# Mutating a nanobody against a halobacterial penicillinase repressor

The target is the penicillinase repressor from Halobacteria.

Target sequence: MTMRDQIWNAALEQLVAKGKFKAAEVMDELDLSERQRQTVRRTLRQLEEQGWLSRESKQSGIWRLGKKGRMLLNVSEDTIDESRE

Starting nanobody, numbered sequentially rather than by an antibody scheme: QVQLVESGGGLVQAGGSLRLSCAASRRLSLIAYTAWFRQAPGKEREFVAKIFGSGNGPTYGDSVKGRFTISRDNAEYLVYLQMDSLKPEDTAVYYCAATRSIFAGGNPDDYDYWGQGTQVTVSS

Structure prediction before any mutation:
Amino acid sequence: MTMRDQIWNAALEQLVAKGKFKAAEVMDELDLSERQRQTVRRTLRQLEEQGWLSRESKQSGIWRLGKKGRMLLNVSEDTIDESRE
Amino acid sequence: QVQLVESGGGLVQAGGSLRLSCAASRRLSLIAYTAWFRQAPGKEREFVAKIFGSGNGPTYGDSVKGRFTISRDNAEYLVYLQMDSLKPEDTAVYYCAATRSIFAGGNPDDYDYWGQGTQVTVSS
């Protein structure tokens, strides 16, 4: 399993649990060091570019499932809506 | 542990049809692909078909393209393989597999969840 795959799987665990995540949470789950921070950030940006993940803005540290992920993965019904209007 | 369970295998004459089903022992969320593989005696597992967890974007191996159809019933959470125009060469154990990896292709090593298999035998 590649680092890219590990980052994706860790992100999915956070998305299932909370509907969102920060890069630091992925790093903590994978027990990654600061040396690997740029690899994680680059991977998350590539996934966003492809539509699998999304952010509110390019400067946001909060990641969510992107439009492609919502269309192509078997998404469970919303469990708890953490966003507020 | 999640287990996949195949059903619908059996004996059929060449030119006939069968429909295989794949169910999970409990619901898996955020599956990227569900796939079918097959293994004939003395051969390696061969990719047959895959579909996104949503039921979109089916992809097929060259040997079955045009004859087999993979689909998903979202209400039943089942994945099907409709096999038409069956040939003796389709005789194999058919396996259901699934993965959360959006990077998965036709390599069995890309898949994390597997069923025990169901036998399909096509007589001439």

Every structure and binding effect described here is a computational prediction, not a measurement.

1. Is the Ile31Leu + Phe103Leu candidate worth pursuing for binding? No, it is predicted to bind far worse than the starting nanobody, which remains the parent sequence. In the parent, the backbone of Ile31 in CDR1 hydrogen-bonds to target Asn74, while Phe103 in CDR3 rests against target Arg4, Asp5, Trp8 and Leu47. The candidate cannot be placed reliably on the target. Leucine may be a poor substitute for a broad, flat ring, but either mutation could be responsible.

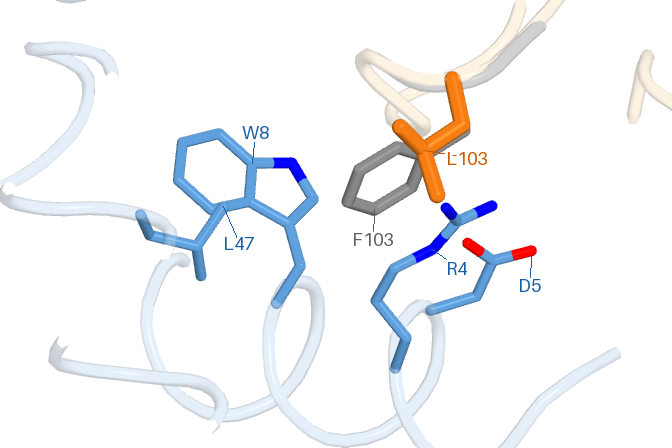
Phe103Leu overlaid on the parent's pose, with the old side chain in gray, the new one in orange, and target Arg4, Asp5, Trp8 and Leu47 in blue. These views use one predicted model apiece and draw its polar contacts as dashes; the text follows the consensus of the predictions, so the two can differ.

2. What happens to binding with Arg100Val + Phe103Arg? Predicted binding drops sharply. The parent's Arg100, in CDR3, touches target Leu12 and makes a backbone hydrogen bond to target Trp8. No dependable pose emerges for the candidate. Plausibly, valine lacks the reach of arginine, while the new arginine at 103 brings a positive charge toward target Arg4.

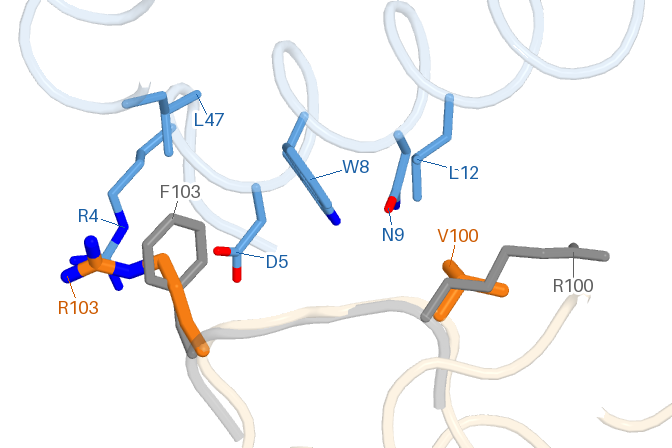
Arg100Val + Phe103Arg overlaid on the parent's pose, near target Arg4, Asp5, Trp8 and Leu12.

3. Does Ala32Ser + Asp112Tyr strengthen, weaken or preserve binding? It weakens it, by this estimate. Ala32 in CDR1 sets its methyl group against target Leu73, whereas Asp112 in CDR3 has no consistent contact with the target. A polar hydroxyl may suit that leucine less well, though the candidate's placement is too uncertain to confirm this.

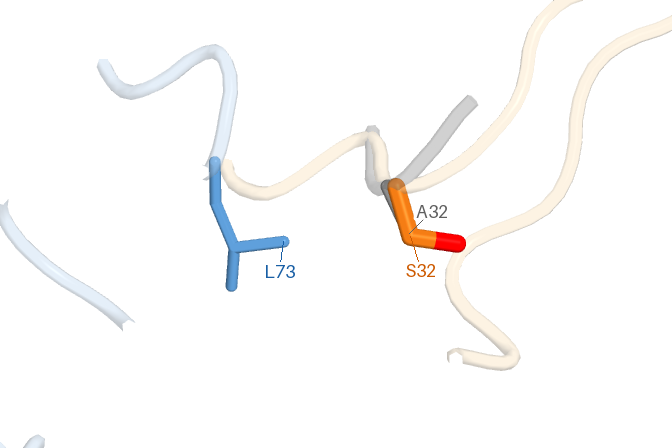
Ala32Ser beside target Leu73.

4. How does Leu28His + Ile102Glu compare with the parent sequence? It is predicted to underperform by a wide margin. Leu28 in CDR1 makes a backbone hydrogen bond to target Asn74, and Ile102 in CDR3 nestles against target Trp8 and Trp52. There is no trustworthy model of the new complex, but burying a carboxylate against tryptophan rings would probably be costly.

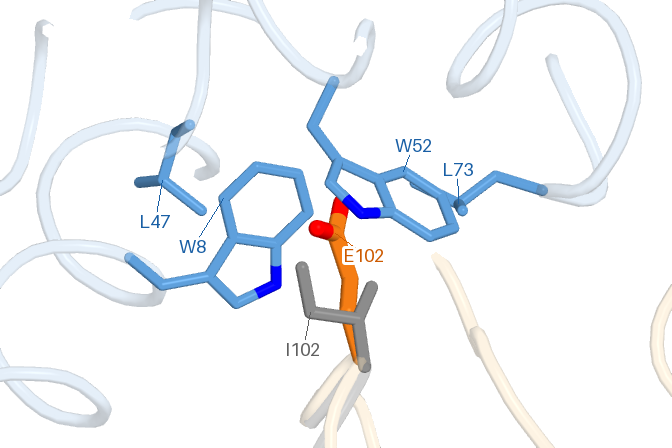
Ile102Glu overlaid on the parent's pose, with target Trp8, Leu47, Trp52 and Leu73.

5. Would Phe52Ile + Phe103Glu make the nanobody bind any differently? Yes, far more weakly, according to the prediction. The binder's Phe52, in CDR2, lies against target Trp52 and Leu72, and Phe103 covers the target helix bearing Trp8. The candidate gives up both rings and finds no convincing pose, so lost hydrophobic surface is a likely cause.

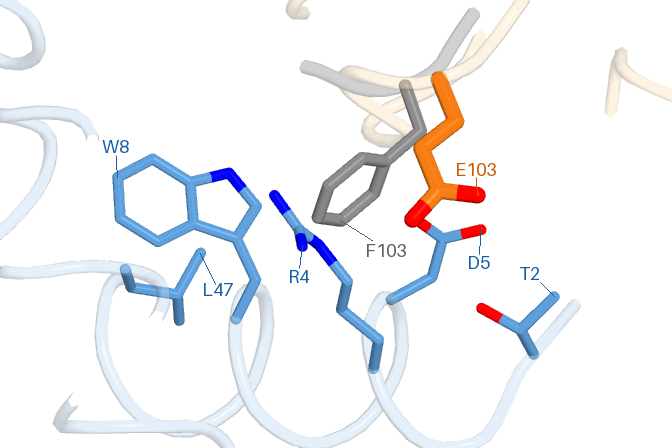
Phe103Glu among target Arg4, Asp5, Trp8 and Leu47.

6. Is Ser29Thr + Tyr113Trp worth pursuing? Yes, it is predicted to bind far better, and it becomes the parent sequence. Ser29 in CDR1 only grazes target Val16, Asn74 and Ser76. Threonine, with its extra methyl group, settles against Val16, and the binder's neighboring Leu30 gains contact with target Leu15. This suggests a snugger hydrophobic fit along that helix. Position 113 in CDR3 has no lasting target contact before or after, although an indirect contribution from tryptophan remains possible.

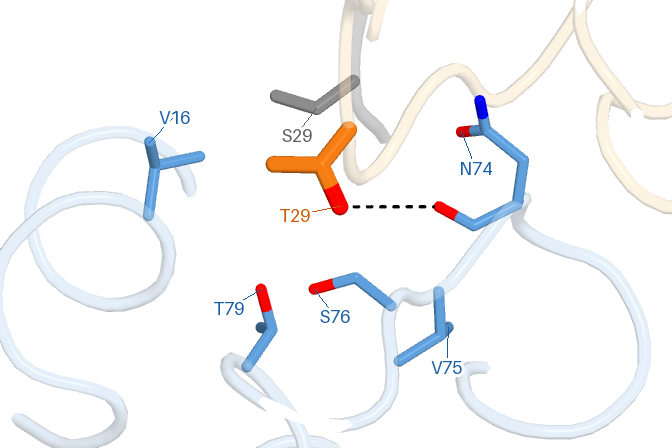
Ser29Thr with target Val16, Asn74 and Ser76.

7. What does introducing Thr29Pro + Phe52Trp do to binding? Predicted binding increases, and this candidate becomes the parent sequence, carrying Trp113 along. Pro29 keeps the contact with target Val16, and the binder's new Trp52 still meets target Trp52 and Leu72. Elsewhere, binder Arg100 gains a salt bridge to target Glu13. Proline may steady CDR1, and the larger ring may cover its patch more fully, but their effects cannot be separated.

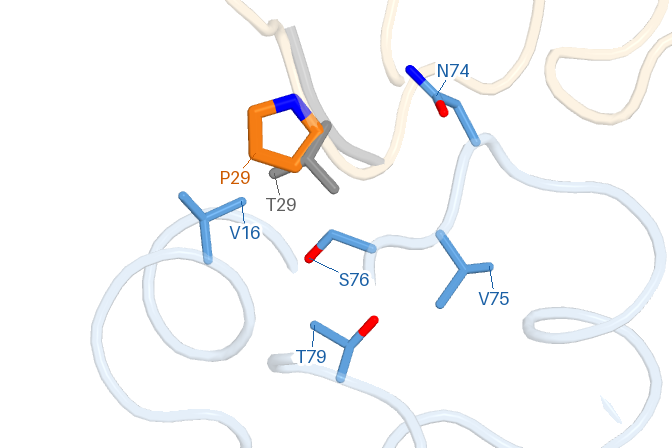
Thr29Pro with target Val16, Asn74 and Ser76.

8. Is binding strengthened, weakened or preserved by Leu28Met + Phe103Glu? Weakened, by this estimate. Met28 retains the backbone hydrogen bond to target Asn74. Glu103 forms a salt bridge with target Arg4, but sits near the like-charged Asp5 and gives up the packing against Trp8. Binder Ala32 also loses target Leu73. The new ion pair apparently does not repay these costs.

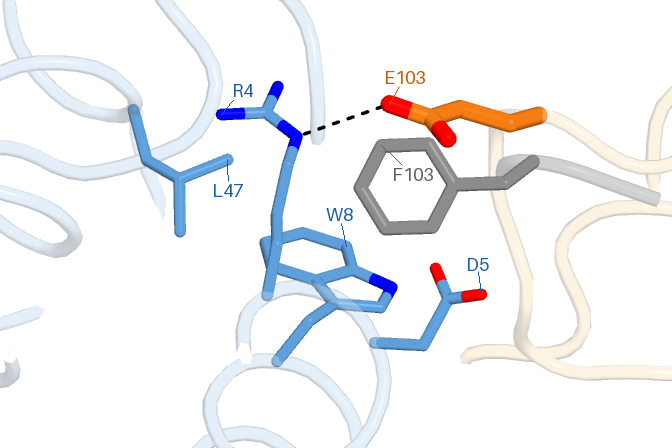
Phe103Glu beside target Arg4, Asp5, Trp8 and Leu47.

9. How does Asn56Tyr + Ile102Leu measure up to the parent sequence? It is expected to fall far short. In CDR2, Tyr56 leans on target Leu72, which asparagine only brushes, and Leu102 still meets target Trp8 and Trp52. However, binder Phe103 loses target Trp8, and binder Ala32 loses target Leu73. One reading is that isoleucine's branching helps position the ring next door, though the tyrosine could also be shifting the fit.

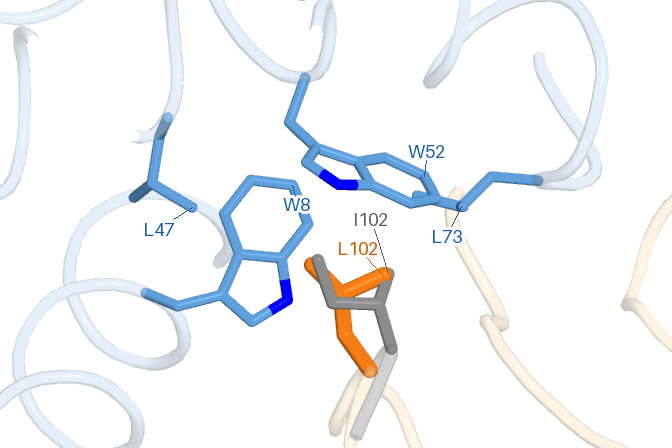
Ile102Leu with target Trp8, Leu47, Trp52 and Leu73.

10. Would Leu30Ile + Phe103Tyr change how tightly the nanobody binds? Yes, modelled binding is much weaker. Ile30 stays on the target's hydrophobic patch but loses Leu15 and the backbone pairing with Asn74. Binder Leu28 and Ala32 also let go of target Asn74 and Leu73, respectively. Tyr103 keeps target Arg4 and Asp5 but loses Trp8. A new hydrogen bond from binder Ser101 to target Asp5 seems too little to offset disruption in both loops.

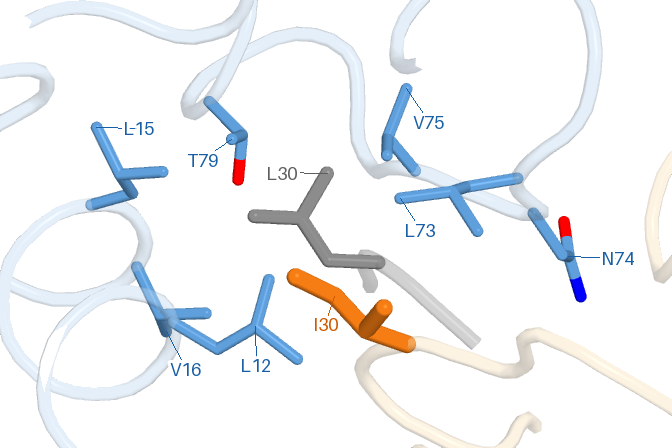
Leu30Ile among target Leu12, Leu15, Val16, Leu73 and Asn74.

11. Is Arg100Lys + Ser101Tyr a candidate to pursue? No, its predicted binding is far worse. In the parent, Arg100 pairs with target Glu13 and makes a backbone hydrogen bond to Trp8, while Ser101 skims target Trp8 and Asn9. Lysine keeps the charge but may not reproduce arginine's geometry, and tyrosine may crowd the helix. Without a reliable pose, both ideas remain conjecture.

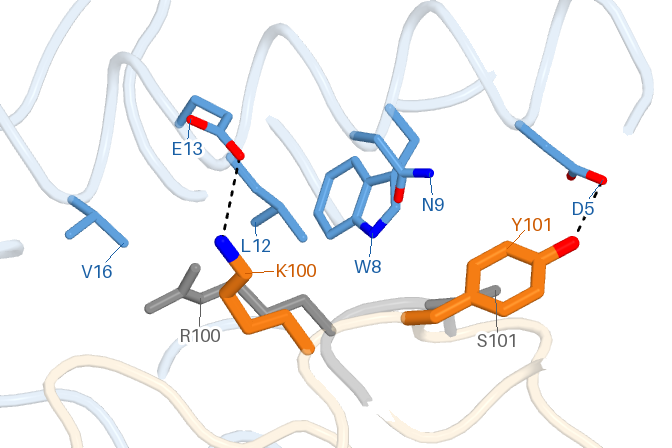
Arg100Lys + Ser101Tyr with target Trp8, Asn9, Leu12 and Glu13.

12. What happens if Leu30Ile + Gly53Glu is introduced? Computed binding falls steeply. Ile30 again loses target Leu15 and Asn74. In CDR2, Glu53 touches target Leu73 but forfeits glycine's backbone hydrogen bond with Leu72. Binder Leu28, Ile31 and Ala32 lose contacts with the same target loop. New contacts appear, including binder Phe103 with target Leu47, but the lost backbone bonds probably matter more.

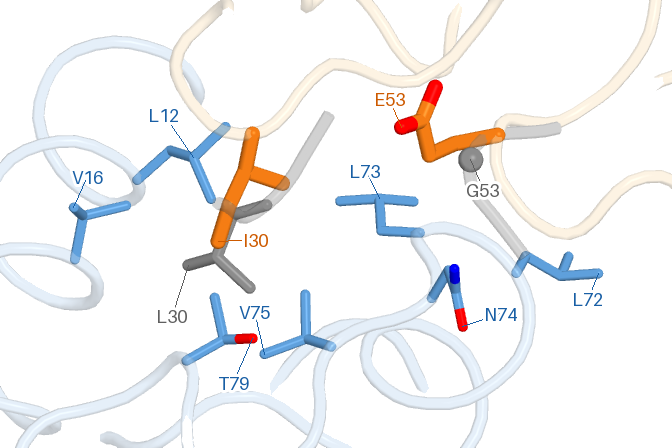
Leu30Ile + Gly53Glu with target Leu12, Val16, Leu72, Leu73 and Asn74.

13. Does Trp52Leu + Phe103Asp strengthen binding, weaken it or leave it alone? It weakens it greatly, by this estimate. Binder Leu52 hardly reaches target Leu72 and no longer packs against target Trp52. Asp103, like glutamate before it, exchanges ring packing for a salt bridge to target Arg4 and an unfavorable approach to Asp5. Binder Leu30, Ala32 and Ser54 also lose contacts, suggesting that the wider interface loosens without these rings.

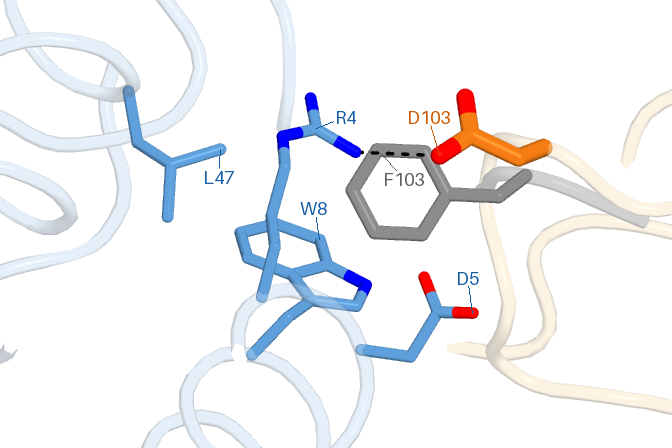
Phe103Asp beside target Arg4, Asp5, Trp8 and Leu47.

14. How does Trp52Leu + Asn56Tyr fare against the parent sequence? It is predicted to do far worse. Leu52 again lacks tryptophan's packing, and both new side chains merely brush target Leu72. Binder Gly53 and Ser54 lose hydrogen bonds to the backbones of target Leu72 and Met71, respectively, and Arg100 loses its salt bridge to target Glu13. An aromatic ring at binder position 52 may help hold CDR2 where its hydrogen bonds can form.

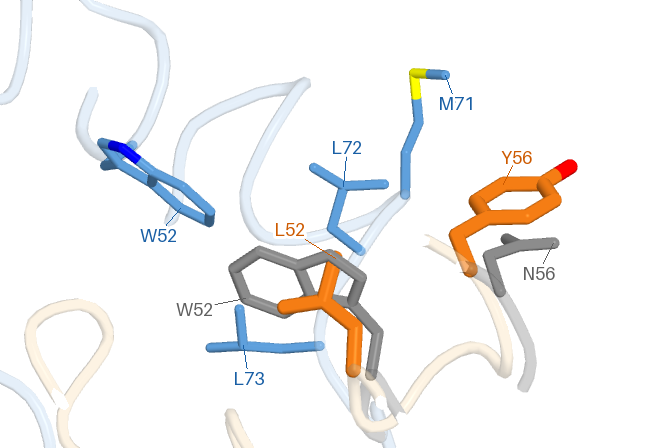
Trp52Leu + Asn56Tyr with target Trp52, Met71, Leu72 and Leu73.

15. Would Ile31Val + Phe103Tyr bind any differently from the parent sequence? Yes, it is expected to bind much more weakly. Val31 keeps the backbone pairing with target Asn74 and adds a further hydrogen bond there, although binder Leu30 loses target Leu15. Tyr103 once more misses target Trp8. That repetition hints that the added hydroxyl displaces the ring, though tyrosine is not tested alone in either case.

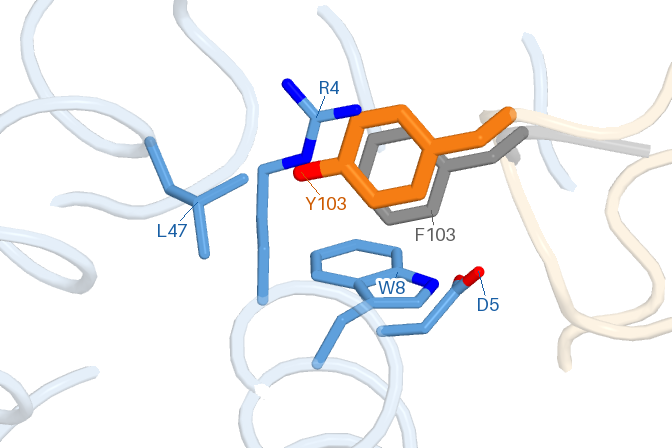
Phe103Tyr with target Arg4, Asp5, Trp8 and Leu47.

16. Is Ile31Val + Gly53Asp worth taking further? No, it is predicted to bind far worse. This time Val31 loses its backbone bond with target Asn74. Asp53 presses against target Leu73 and Asn74 in place of bonding to Leu72, and binder Ala32 loses Leu73. As with glutamate, a side chain at 53 seems to obstruct the close approach that glycine allows, although the negative charge could also be at fault.

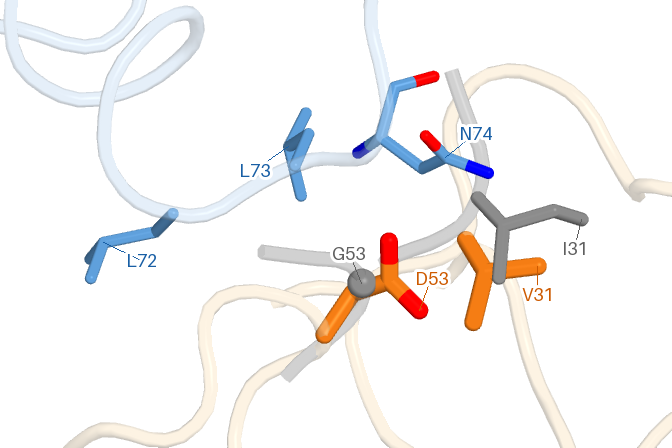
Ile31Val + Gly53Asp beside target Leu72, Leu73 and Asn74.

17. What becomes of binding with Ala32Val + Ser54Gly? It is predicted to decrease sharply. Val32 still touches target Leu73. Gly54 keeps the backbone pairing with target Leu72, but lacks serine's packing and its side-chain hydrogen bonds to the backbones of Met71 and Leu72. Binder Phe103 also slips off target Trp8. The missing hydroxyl is a plausible cause, perhaps compounded by valine's bulk.

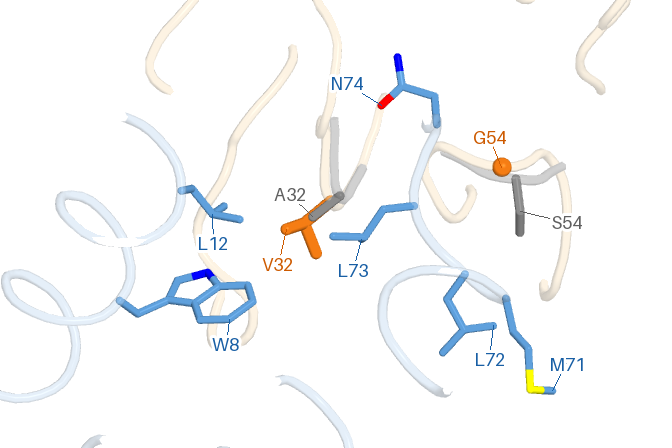
Ala32Val + Ser54Gly with target Trp8, Met71, Leu72 and Leu73.

18. Will Leu30Tyr + Ser54Thr strengthen, weaken or preserve binding? It weakens it greatly, by this estimate. Tyr30 keeps its backbone bond with target Asn74 and trades Leu73 for Leu65, Val75 and Thr79. Thr54 preserves serine's hydrogen bonds and adds packing against target Met71 and Leu73. The contacts look favorable and do not explain the result.

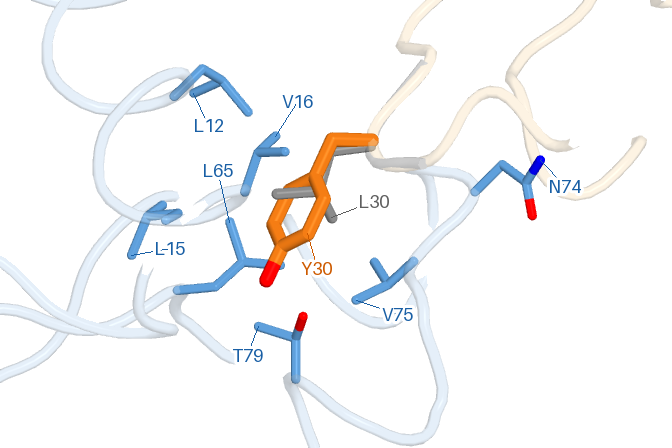
Leu30Tyr among target Leu12, Leu15, Val16, Leu65, Val75 and Thr79.

19. How does Leu30Phe + Ile102Phe compare with the parent sequence? It is predicted to underperform heavily. The parent's Leu30 fits among target Leu12, Leu15, Val16 and Leu73, and its Ile102 lies against target Trp8 and Trp52. The candidate has no well-defined placement. Both sites are hydrophobic, but rigid rings may be too large or poorly shaped for them.

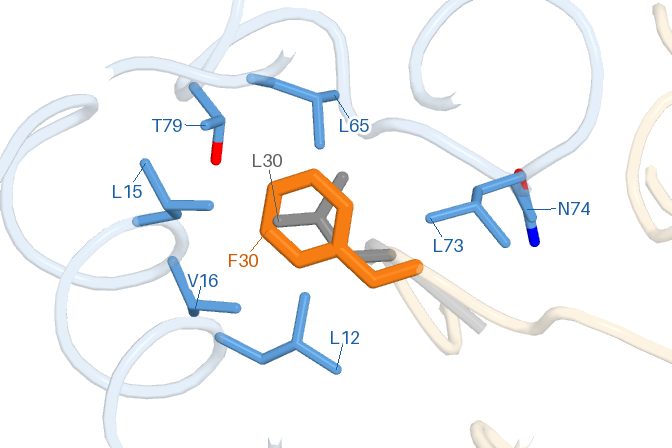
Leu30Phe with target Leu12, Leu15, Val16 and Leu73.

The best design overall is candidate 7, predicted to bind far better than the starting nanobody. It differs from the start by Ser29Pro + Phe52Trp + Tyr113Trp, and its modelled interface is moderately confident.

Final sequence: QVQLVESGGGLVQAGGSLRLSCAASRRLPLIAYTAWFRQAPGKEREFVAKIWGSGNGPTYGDSVKGRFTISRDNAEYLVYLQMDSLKPEDTAVYYCAATRSIFAGGNPDDYDWWGQGTQVTVSS

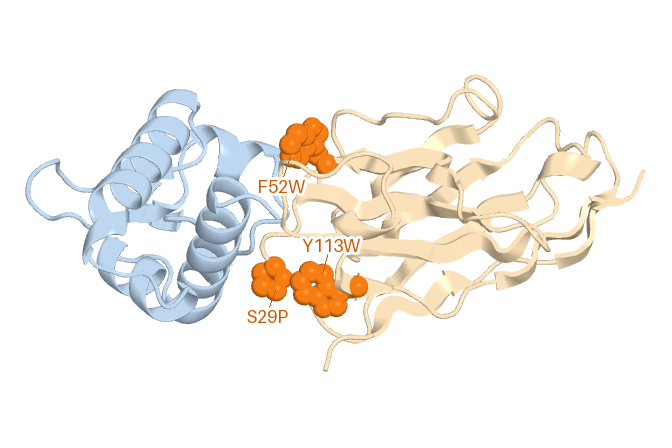
The whole final complex, with the target in pale blue, the binder in pale orange, and the side chains of Ser29Pro + Phe52Trp + Tyr113Trp as orange spheres.

What does this target want from a binder? Because the mutations come in pairs, preferences at single positions are inferences. The predictions favor close backbone pairing along target Leu72 to Asn74. Binder Leu28, Leu30 and Ile31 hydrogen-bond to Asn74, which the framework's Arg72 and Tyr77 also contact. Binder Gly53 and Ser54 pair with Leu72, serine's hydroxyl also reaches the target backbone at Met71, and the small Ala32 fits against Leu73.

Around those bonds, the predictions favor hydrophobic side chains of particular shapes: proline or threonine at binder position 29 against target Val16, leucine at 30 against Leu12 and Leu15, and an aromatic ring at 52, tryptophan in the best design, against target Trp52 and Leu72. In CDR3, they favor Ile102 and Phe103 against target Trp8, with Arg100 in reach of target Glu13. Trp113 belongs to the best design but has no evident role at the interface.

The predictions argue against charges at binder positions 53, 102 and 103, aliphatic replacements at 52, glycine at 54 and rings at 30. Even mild-looking swaps such as Leu30Ile, Ile102Leu and Phe103Tyr appear only in candidates with much weaker predicted binding. New contacts are not favored when they come at the expense of the backbone bonds or the packing against target Trp8.